The target was a DUF4325 domain-containing protein from Pseudomonadota, with the sequence: MHIFIKDLVGANALTMTDGQKVFDAIHPNLKRDEAVILDFEGVNIFATPFFNAAVGRLLSDLSSDVLRDRLIFRNLSPLGSSVLRRVIENAKEYYGSTAAGRKIVDDAIADPHSHR

The starting design was a 93-residue minibinder: SDDDEDEEILKEFEKGIAILEKEYDKKAQKLEKKFSKILKKLDKDGESDEAKEKALEEFLRKLYRFNKQFDKDADKILKKYSKKKKRLRKRKQ

This is the structural model for those sequences.
Amino acid sequence: MHIFIKDLVGANALTMTDGQKVFDAIHPNLKRDEAVILDFEGVNIFATPFFNAAVGRLLSDLSSDVLRDRLIFRNLSPLGSSVLRRVIENAKEYYGSTAAGRKIVDDAIADPHSHR
Amino acid sequence: SDDDEDEEILKEFEKGIAILEKEYDKKAQKLEKKFSKILKKLDKDGESDEAKEKALEEFLRKLYRFNKQFDKDADKILKKYSKKKKRLRKRKQ
Repeated sequence: MHIFIKDLVGANALTMTDGQKVFDAIHPNLKRDEAVILDFEGVNIFATPFFNAAVGRLLSDLSSDVLRDRLIFRNLSPLGSSVLRRVIENAKEYYGSTAAGRKIVDDAIADPHSHR
Repeated sequence: SDDDEDEEILKEFEKGIAILEKEYDKKAQKLEKKFSKILKKLDKDGESDEAKEKALEEFLRKLYRFNKQFDKDADKILKKYSKKKKRLRKRKQ
């Protein structure tokens, strides 16, 4: 899957609302262990709430290994990369610092068709 | 010139967003420090995973409110920028 961020949210990756659009577009593929390319060509401005919603929230029910192996960033400026790095580091702390964070991720991965 | 005016509008927009981002980061950092202190105390007191889950949920709820406020403020700035660009385009016609 190859997603052009500019097509979903425009040239400014700012808001939680726009981040939600990206999350909704990519989360199903990542849940199936399918690779996703996020392409930031033509995106000029980046803010923390966008990346929190689009990427940070993925760590609530996906492992950081899945994100590292399946989520690929293209054409992300040094500034955008810096913001993203901080977001991911903080999200690992949020969701990995309690058993609740791990349990939420574990529950989200559970097969709804389980015979239990 | 038109190019100078376009650049000035963009710089104004970028400055407005940078101010919002800085304000957001300050609030989020304070909230994160409070949450970290709460978790350390719960660990020290041997509290249950349920107590830690409650603390995490409250932290995330407050962070969500900060995100919603940022969206509202950023949307105001975006609307101003869009109006200024639209007026500049009409003046060229």

All structures and binding effects were computed rather than measured, and may be mistaken.

The first step was Phe59→Val + Lys68→His, in the binder's second helix, where Phe59 had rested against target Tyr94 and Lys68 against target Met16. When these changes were put in, predicted affinity fell. No reliable bound structure emerged, so neither change could be singled out, and the starting design was kept.

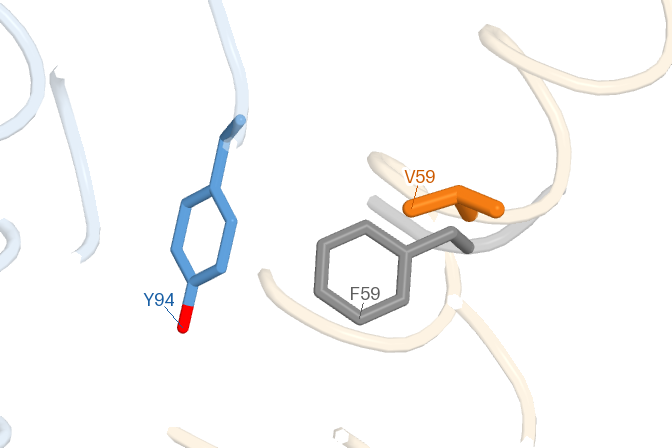
Phe59→Val near target Tyr94, overlaid on the earlier pose, with the old side chain gray, the new one orange and target residues blue. In every panel, a dashed line is a polar contact in that particular model; the text follows the consensus of the predictions, so the two can differ.

Phe35→Asn replaced a first-helix ring that only grazed target Thr98. With this swap, the design ended up a weaker predicted binder. It could not be placed with confidence, and so faint a contact hardly explained the loss; the ring may have supported the binder's own fold.

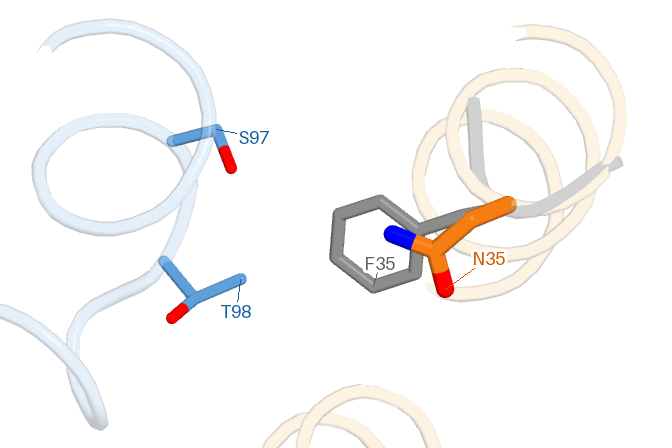
Phe35→Asn overlaid on the earlier pose, beside target Ser97 and Thr98.

Next came Tyr24→Phe + Glu53→Lys. Binder Tyr24 had lain against target Thr48 and Pro49 and hydrogen-bonded to target Asn52, while binder Glu53 touched target Ala100. The computed comparison with the starting design was negative for binding. The bound arrangement was uncertain. Loss of the hydrogen-bonding hydroxyl was a plausible cause, but so was the charge reversal.

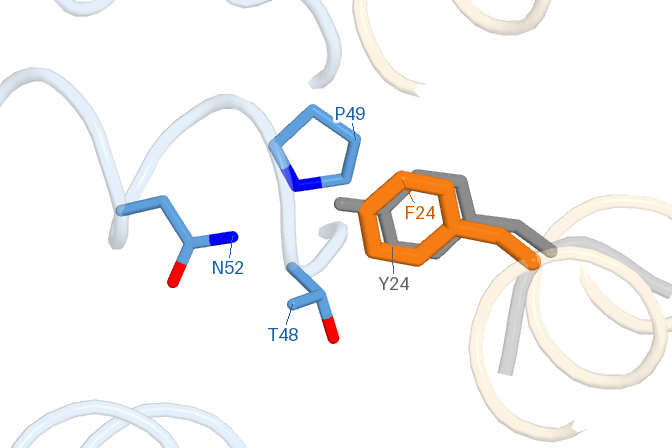
Tyr24→Phe with target Thr48, Pro49 and Asn52.

Asp25→Gln lengthened a first-helix side chain that scarcely reached target Thr48. Evaluation of the model suggested better binding. Gln25 hydrogen-bonded to that threonine, probably because the extra methylene brought its amide within range. This variant became the best design so far.

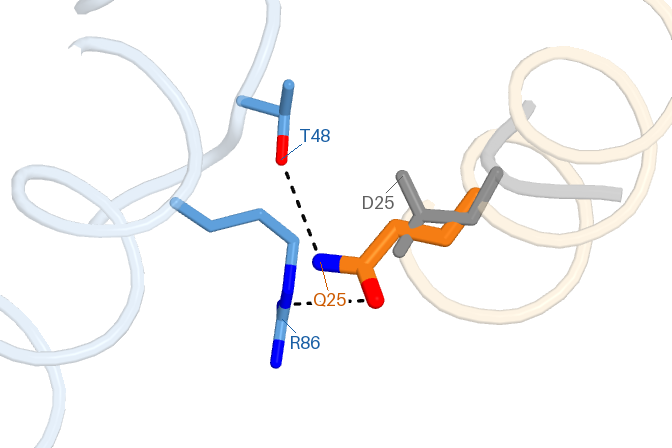
Asp25→Gln with target Thr48 and Arg86.

In Glu32→Ala + Leu78→Asn, the glutamate had touched and hydrogen-bonded to target Tyr94, and the leucine had packed against target Leu14. The effect was to lower predicted affinity sharply, and the pair was dropped. Ala32 still met the tyrosine but had no hydrogen bond, while Asn78 made no lasting target contact. Either loss, polar or hydrophobic, could have been responsible.

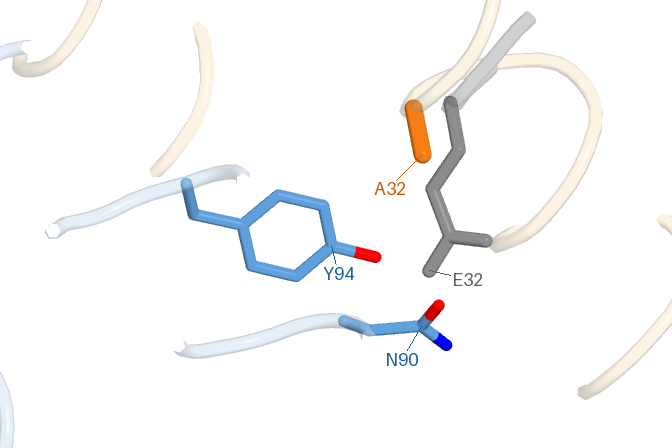
Glu32→Ala with target Asn90 and Tyr94.

Asp71→Ser altered a second-helix residue that sat against target Thr15 and Met16, hydrogen-bonding to the backbone of Met16 and Thr17 and to the Thr17 side chain. The variant was predicted to bind far more loosely than the best design so far. It gave no dependable complex. A carboxylate can accept several hydrogen bonds at once, a role that a short, neutral serine probably could not fill.

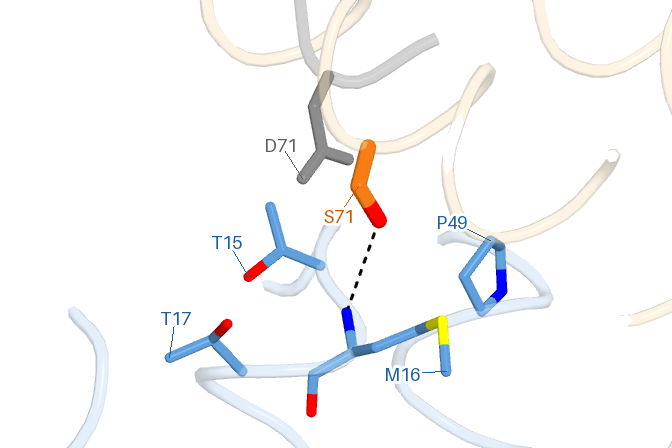
Asp71→Ser with target Thr15, Met16, Thr17 and Pro49.

Ser36→Lys + Asn67→Ala involved both binder helices: Ser36 had brushed target Glu93, and Asn67 had contacted target Met16. When the pair was introduced, predicted affinity rose. Lys36 formed a salt bridge with target Glu93, Ala67 stayed against the methionine, and binder Leu60 gained contact with target Tyr95. Both the charge pairing and the nonpolar, helix-favoring alanine may have helped, and the two were carried forward with Gln25.

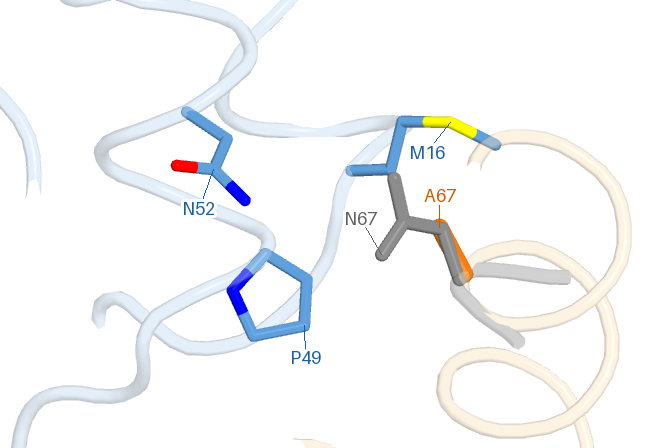
Asn67→Ala with target Met16, Pro49 and Asn52.

The next step was Ile17→Phe + Leu60→Asp. Binder Ile17 had nestled against target Leu14 and Ile45, and binder Leu60 against target Tyr95. These swaps left a much weaker predicted binder and were not kept. Without a trustworthy structure, crowding by the larger ring could not be distinguished from the cost of placing a charge at a hydrophobic contact.

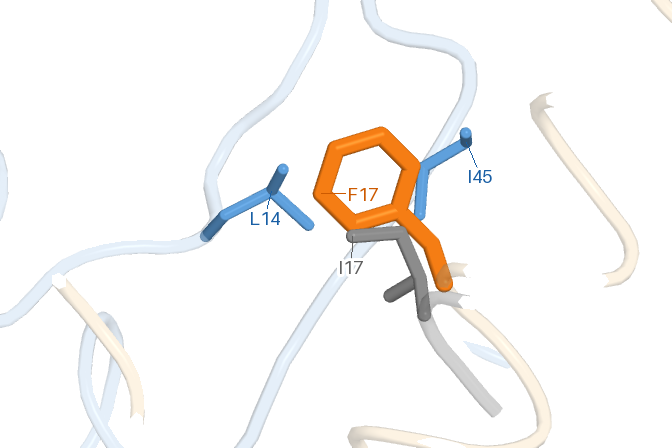
Ile17→Phe with target Leu14 and Ile45.

Glu32→Leu returned to the glutamate that touched and hydrogen-bonded to target Tyr94. Computed against the best design so far, binding was about level, and the change was not adopted. Leu32 only skimmed target Asn90, Glu93 and Tyr94, but binder Phe35 and Leu60 now reached that tyrosine. The added packing may have offset the lost hydrogen bond.

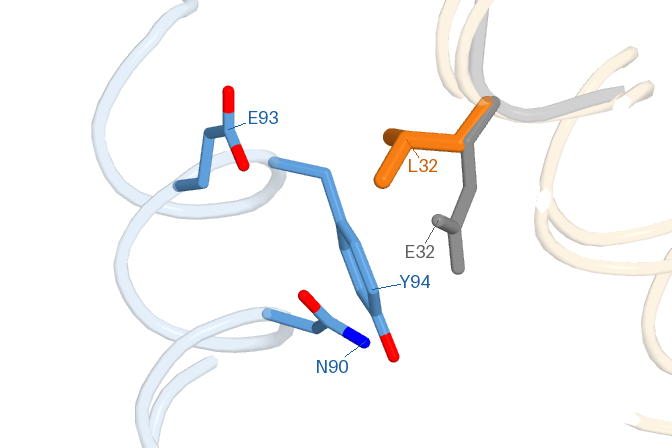
Glu32→Leu with target Asn90, Glu93 and Tyr94.

Phe59→Ala + Asp71→Tyr replaced the ring beside target Tyr94 and the carboxylate bonded to target Met16 and Thr17. The calculation pointed to far poorer binding. No convincing binding mode was found. The earlier serine result cast suspicion on the loss of Asp71, although this pair did not isolate it.

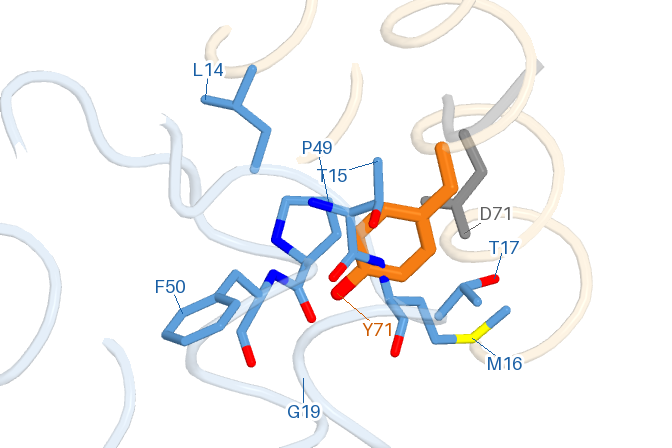
Asp71→Tyr overlaid on the earlier pose, among target residues including Thr15, Met16, Thr17 and Phe50.

Ile17→Trp + Asp71→Phe put aromatic rings in place of the isoleucine on target Leu14 and Ile45 and of the same hydrogen-bonding aspartate. Together they greatly lowered predicted affinity. The complex was again poorly defined. Phenylalanine could not reproduce the aspartate's hydrogen bonds, and tryptophan may have been too large for its site.

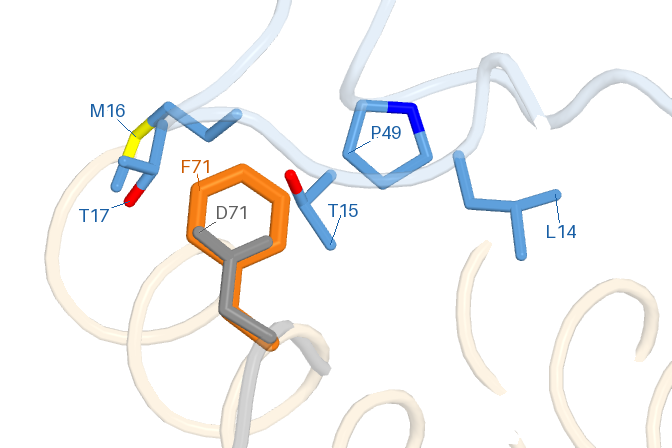
Asp71→Phe overlaid on the earlier pose, with target Leu14, Thr15, Met16, Thr17 and Pro49.

Phe13→Trp enlarged a first-helix ring that lay on target Asn12 and Ile45. This variant was expected to bind much less tightly than the best design so far. Trp13 kept both contacts and added target Leu14, but binder Leu78 lost its hold on target Asn12 and Leu14. The indole may have displaced the leucine, trading a useful contact for a poorer one.

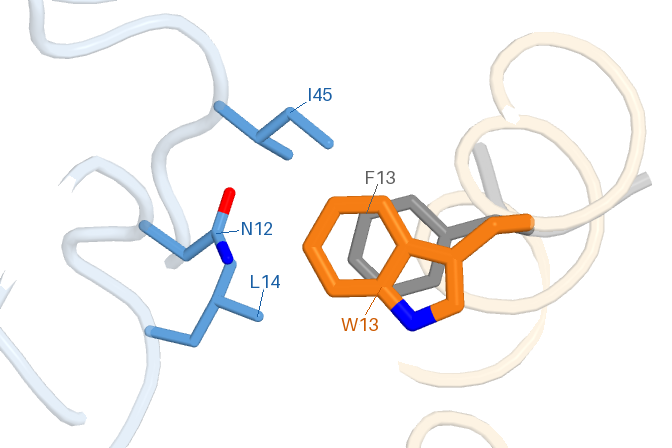
Phe13→Trp with target Asn12, Leu14 and Ile45.

Leu63→Lys changed a second-helix residue that leaned on target Tyr94. When lysine went in, predicted affinity fell steeply. Lys63 touched target Tyr94 and Ser97 and hydrogen-bonded to the serine, but the binder as a whole sat differently. The original arrangement probably could not accommodate a charge there.

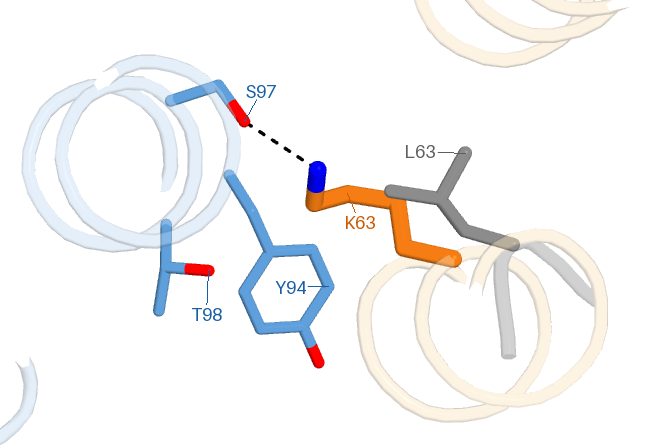
Leu63→Lys with target Tyr94, Ser97 and Thr98, the old binder overlaid on the new pose.

Phe70→Tyr added a hydroxyl to a second-helix ring seated among target Leu14, Ala47 and Pro49. The swap produced a weaker predicted binder. Tyr70 hydrogen-bonded to the target's Leu14 backbone but packed only against Pro49. Binder Ile17 also lost target Ile45, and binder Leu60 lost target Tyr95, suggesting that making room for the hydroxyl disturbed the wider fit.

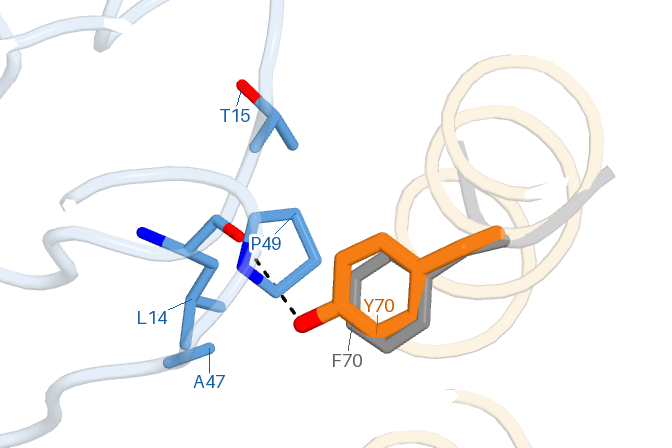
Phe70→Tyr with target Leu14, Thr15, Ala47 and Pro49, the old binder overlaid on the new pose.

Glu32→Leu + Tyr64→Asp was then made, still on the design carrying Gln25, Lys36 and Ala67. Binder Glu32 had hydrogen-bonded to target Tyr94, and binder Tyr64 had rested on target Met16. The computed outcome was positive for binding, and both changes were kept. Leu32 packed against target Tyr94, joined by binder Phe35 and Leu60, while Asp64 still touched the methionine. Because Leu32 alone had been neutral, the gain appeared to come from Asp64, at least in its company, although the contacts did not show why.

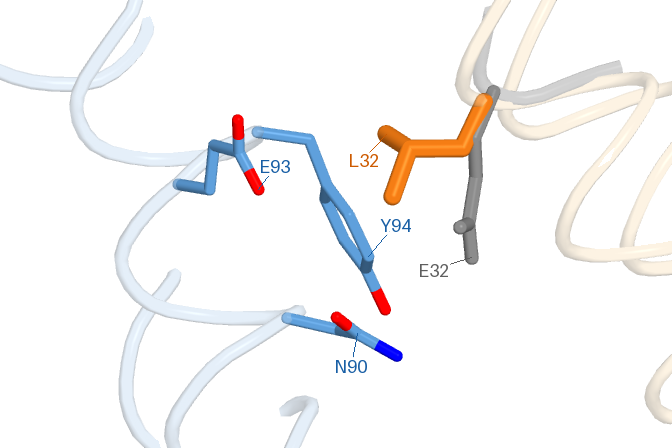
Glu32→Leu in the paired variant, with target Asn90, Glu93 and Tyr94.

Phe59→Ala, now made alone, removed a ring that lay against target Tyr94. Modelling suggested better binding, and the change was retained. Ala59 hardly touched the tyrosine, but binder Leu32 gained packing with target Asn90 and Glu93, and binder Asp64 formed a salt bridge with target Arg57. The smaller residue may have let the helices settle more favorably. The earlier losses with valine or alanine here could have reflected the accompanying changes, or the absence of Leu32 and Asp64.

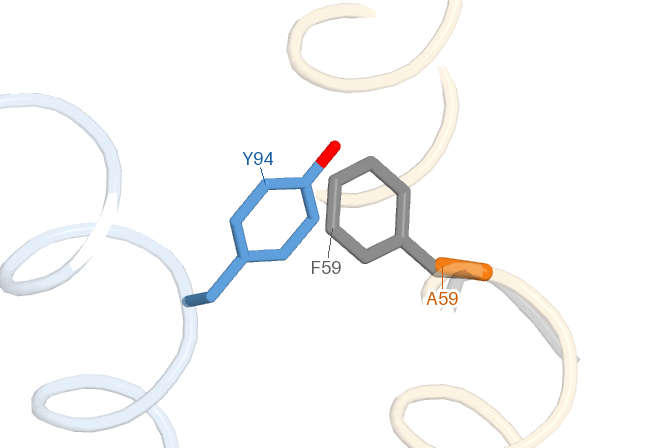
Phe59→Ala with target Tyr94.

The best design overall carried Asp25→Gln + Glu32→Leu + Ser36→Lys + Phe59→Ala + Tyr64→Asp + Asn67→Ala. It had a confidently modelled interface and was predicted to bind far better than the starting design. Its sequence was: SDDDEDEEILKEFEKGIAILEKEYQKKAQKLLKKFKKILKKLDKDGESDEAKEKALEEALRKLDRFAKQFDKDADKILKKYSKKKKRLRKRKQ

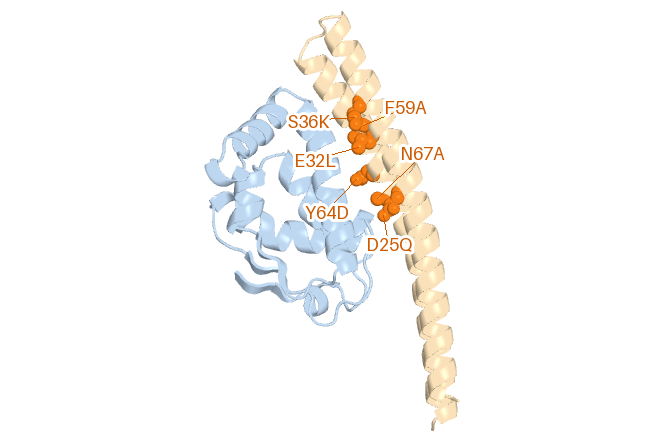
The final complex, with the target pale blue, the binder pale orange and side chains that differ from the start as orange spheres.

Overall, the predictions favored a binder that covered two hydrophobic areas of the target. Binder Phe13, Ile17, Phe70 and Leu78 covered the one formed by target Leu14, Ile45 and Pro49. Binder Leu32, Phe35, Leu56 and Leu60 surrounded the other, at target Tyr94, with leucine preferred to lysine at binder position 63 and, in the final setting, a small alanine at 59.

The favored polar contacts were binder Asp71 with target Met16 and Thr17, binder Glu21 and Gln25 with target Thr48, and binder Tyr24 with target Asn52, although Glu21 was never varied. Binder Lys36 and Asp64 complemented the charges of target Glu93 and Arg57, and alanine sufficed at binder position 67. The predictions argued against replacing Asp71, enlarging Phe13 or Phe70, and making Phe35 or Leu63 polar. Less firmly, because the evidence came from paired changes, they also disfavored aromatic bulk at binder position 17 and polar residues at 60 and 78.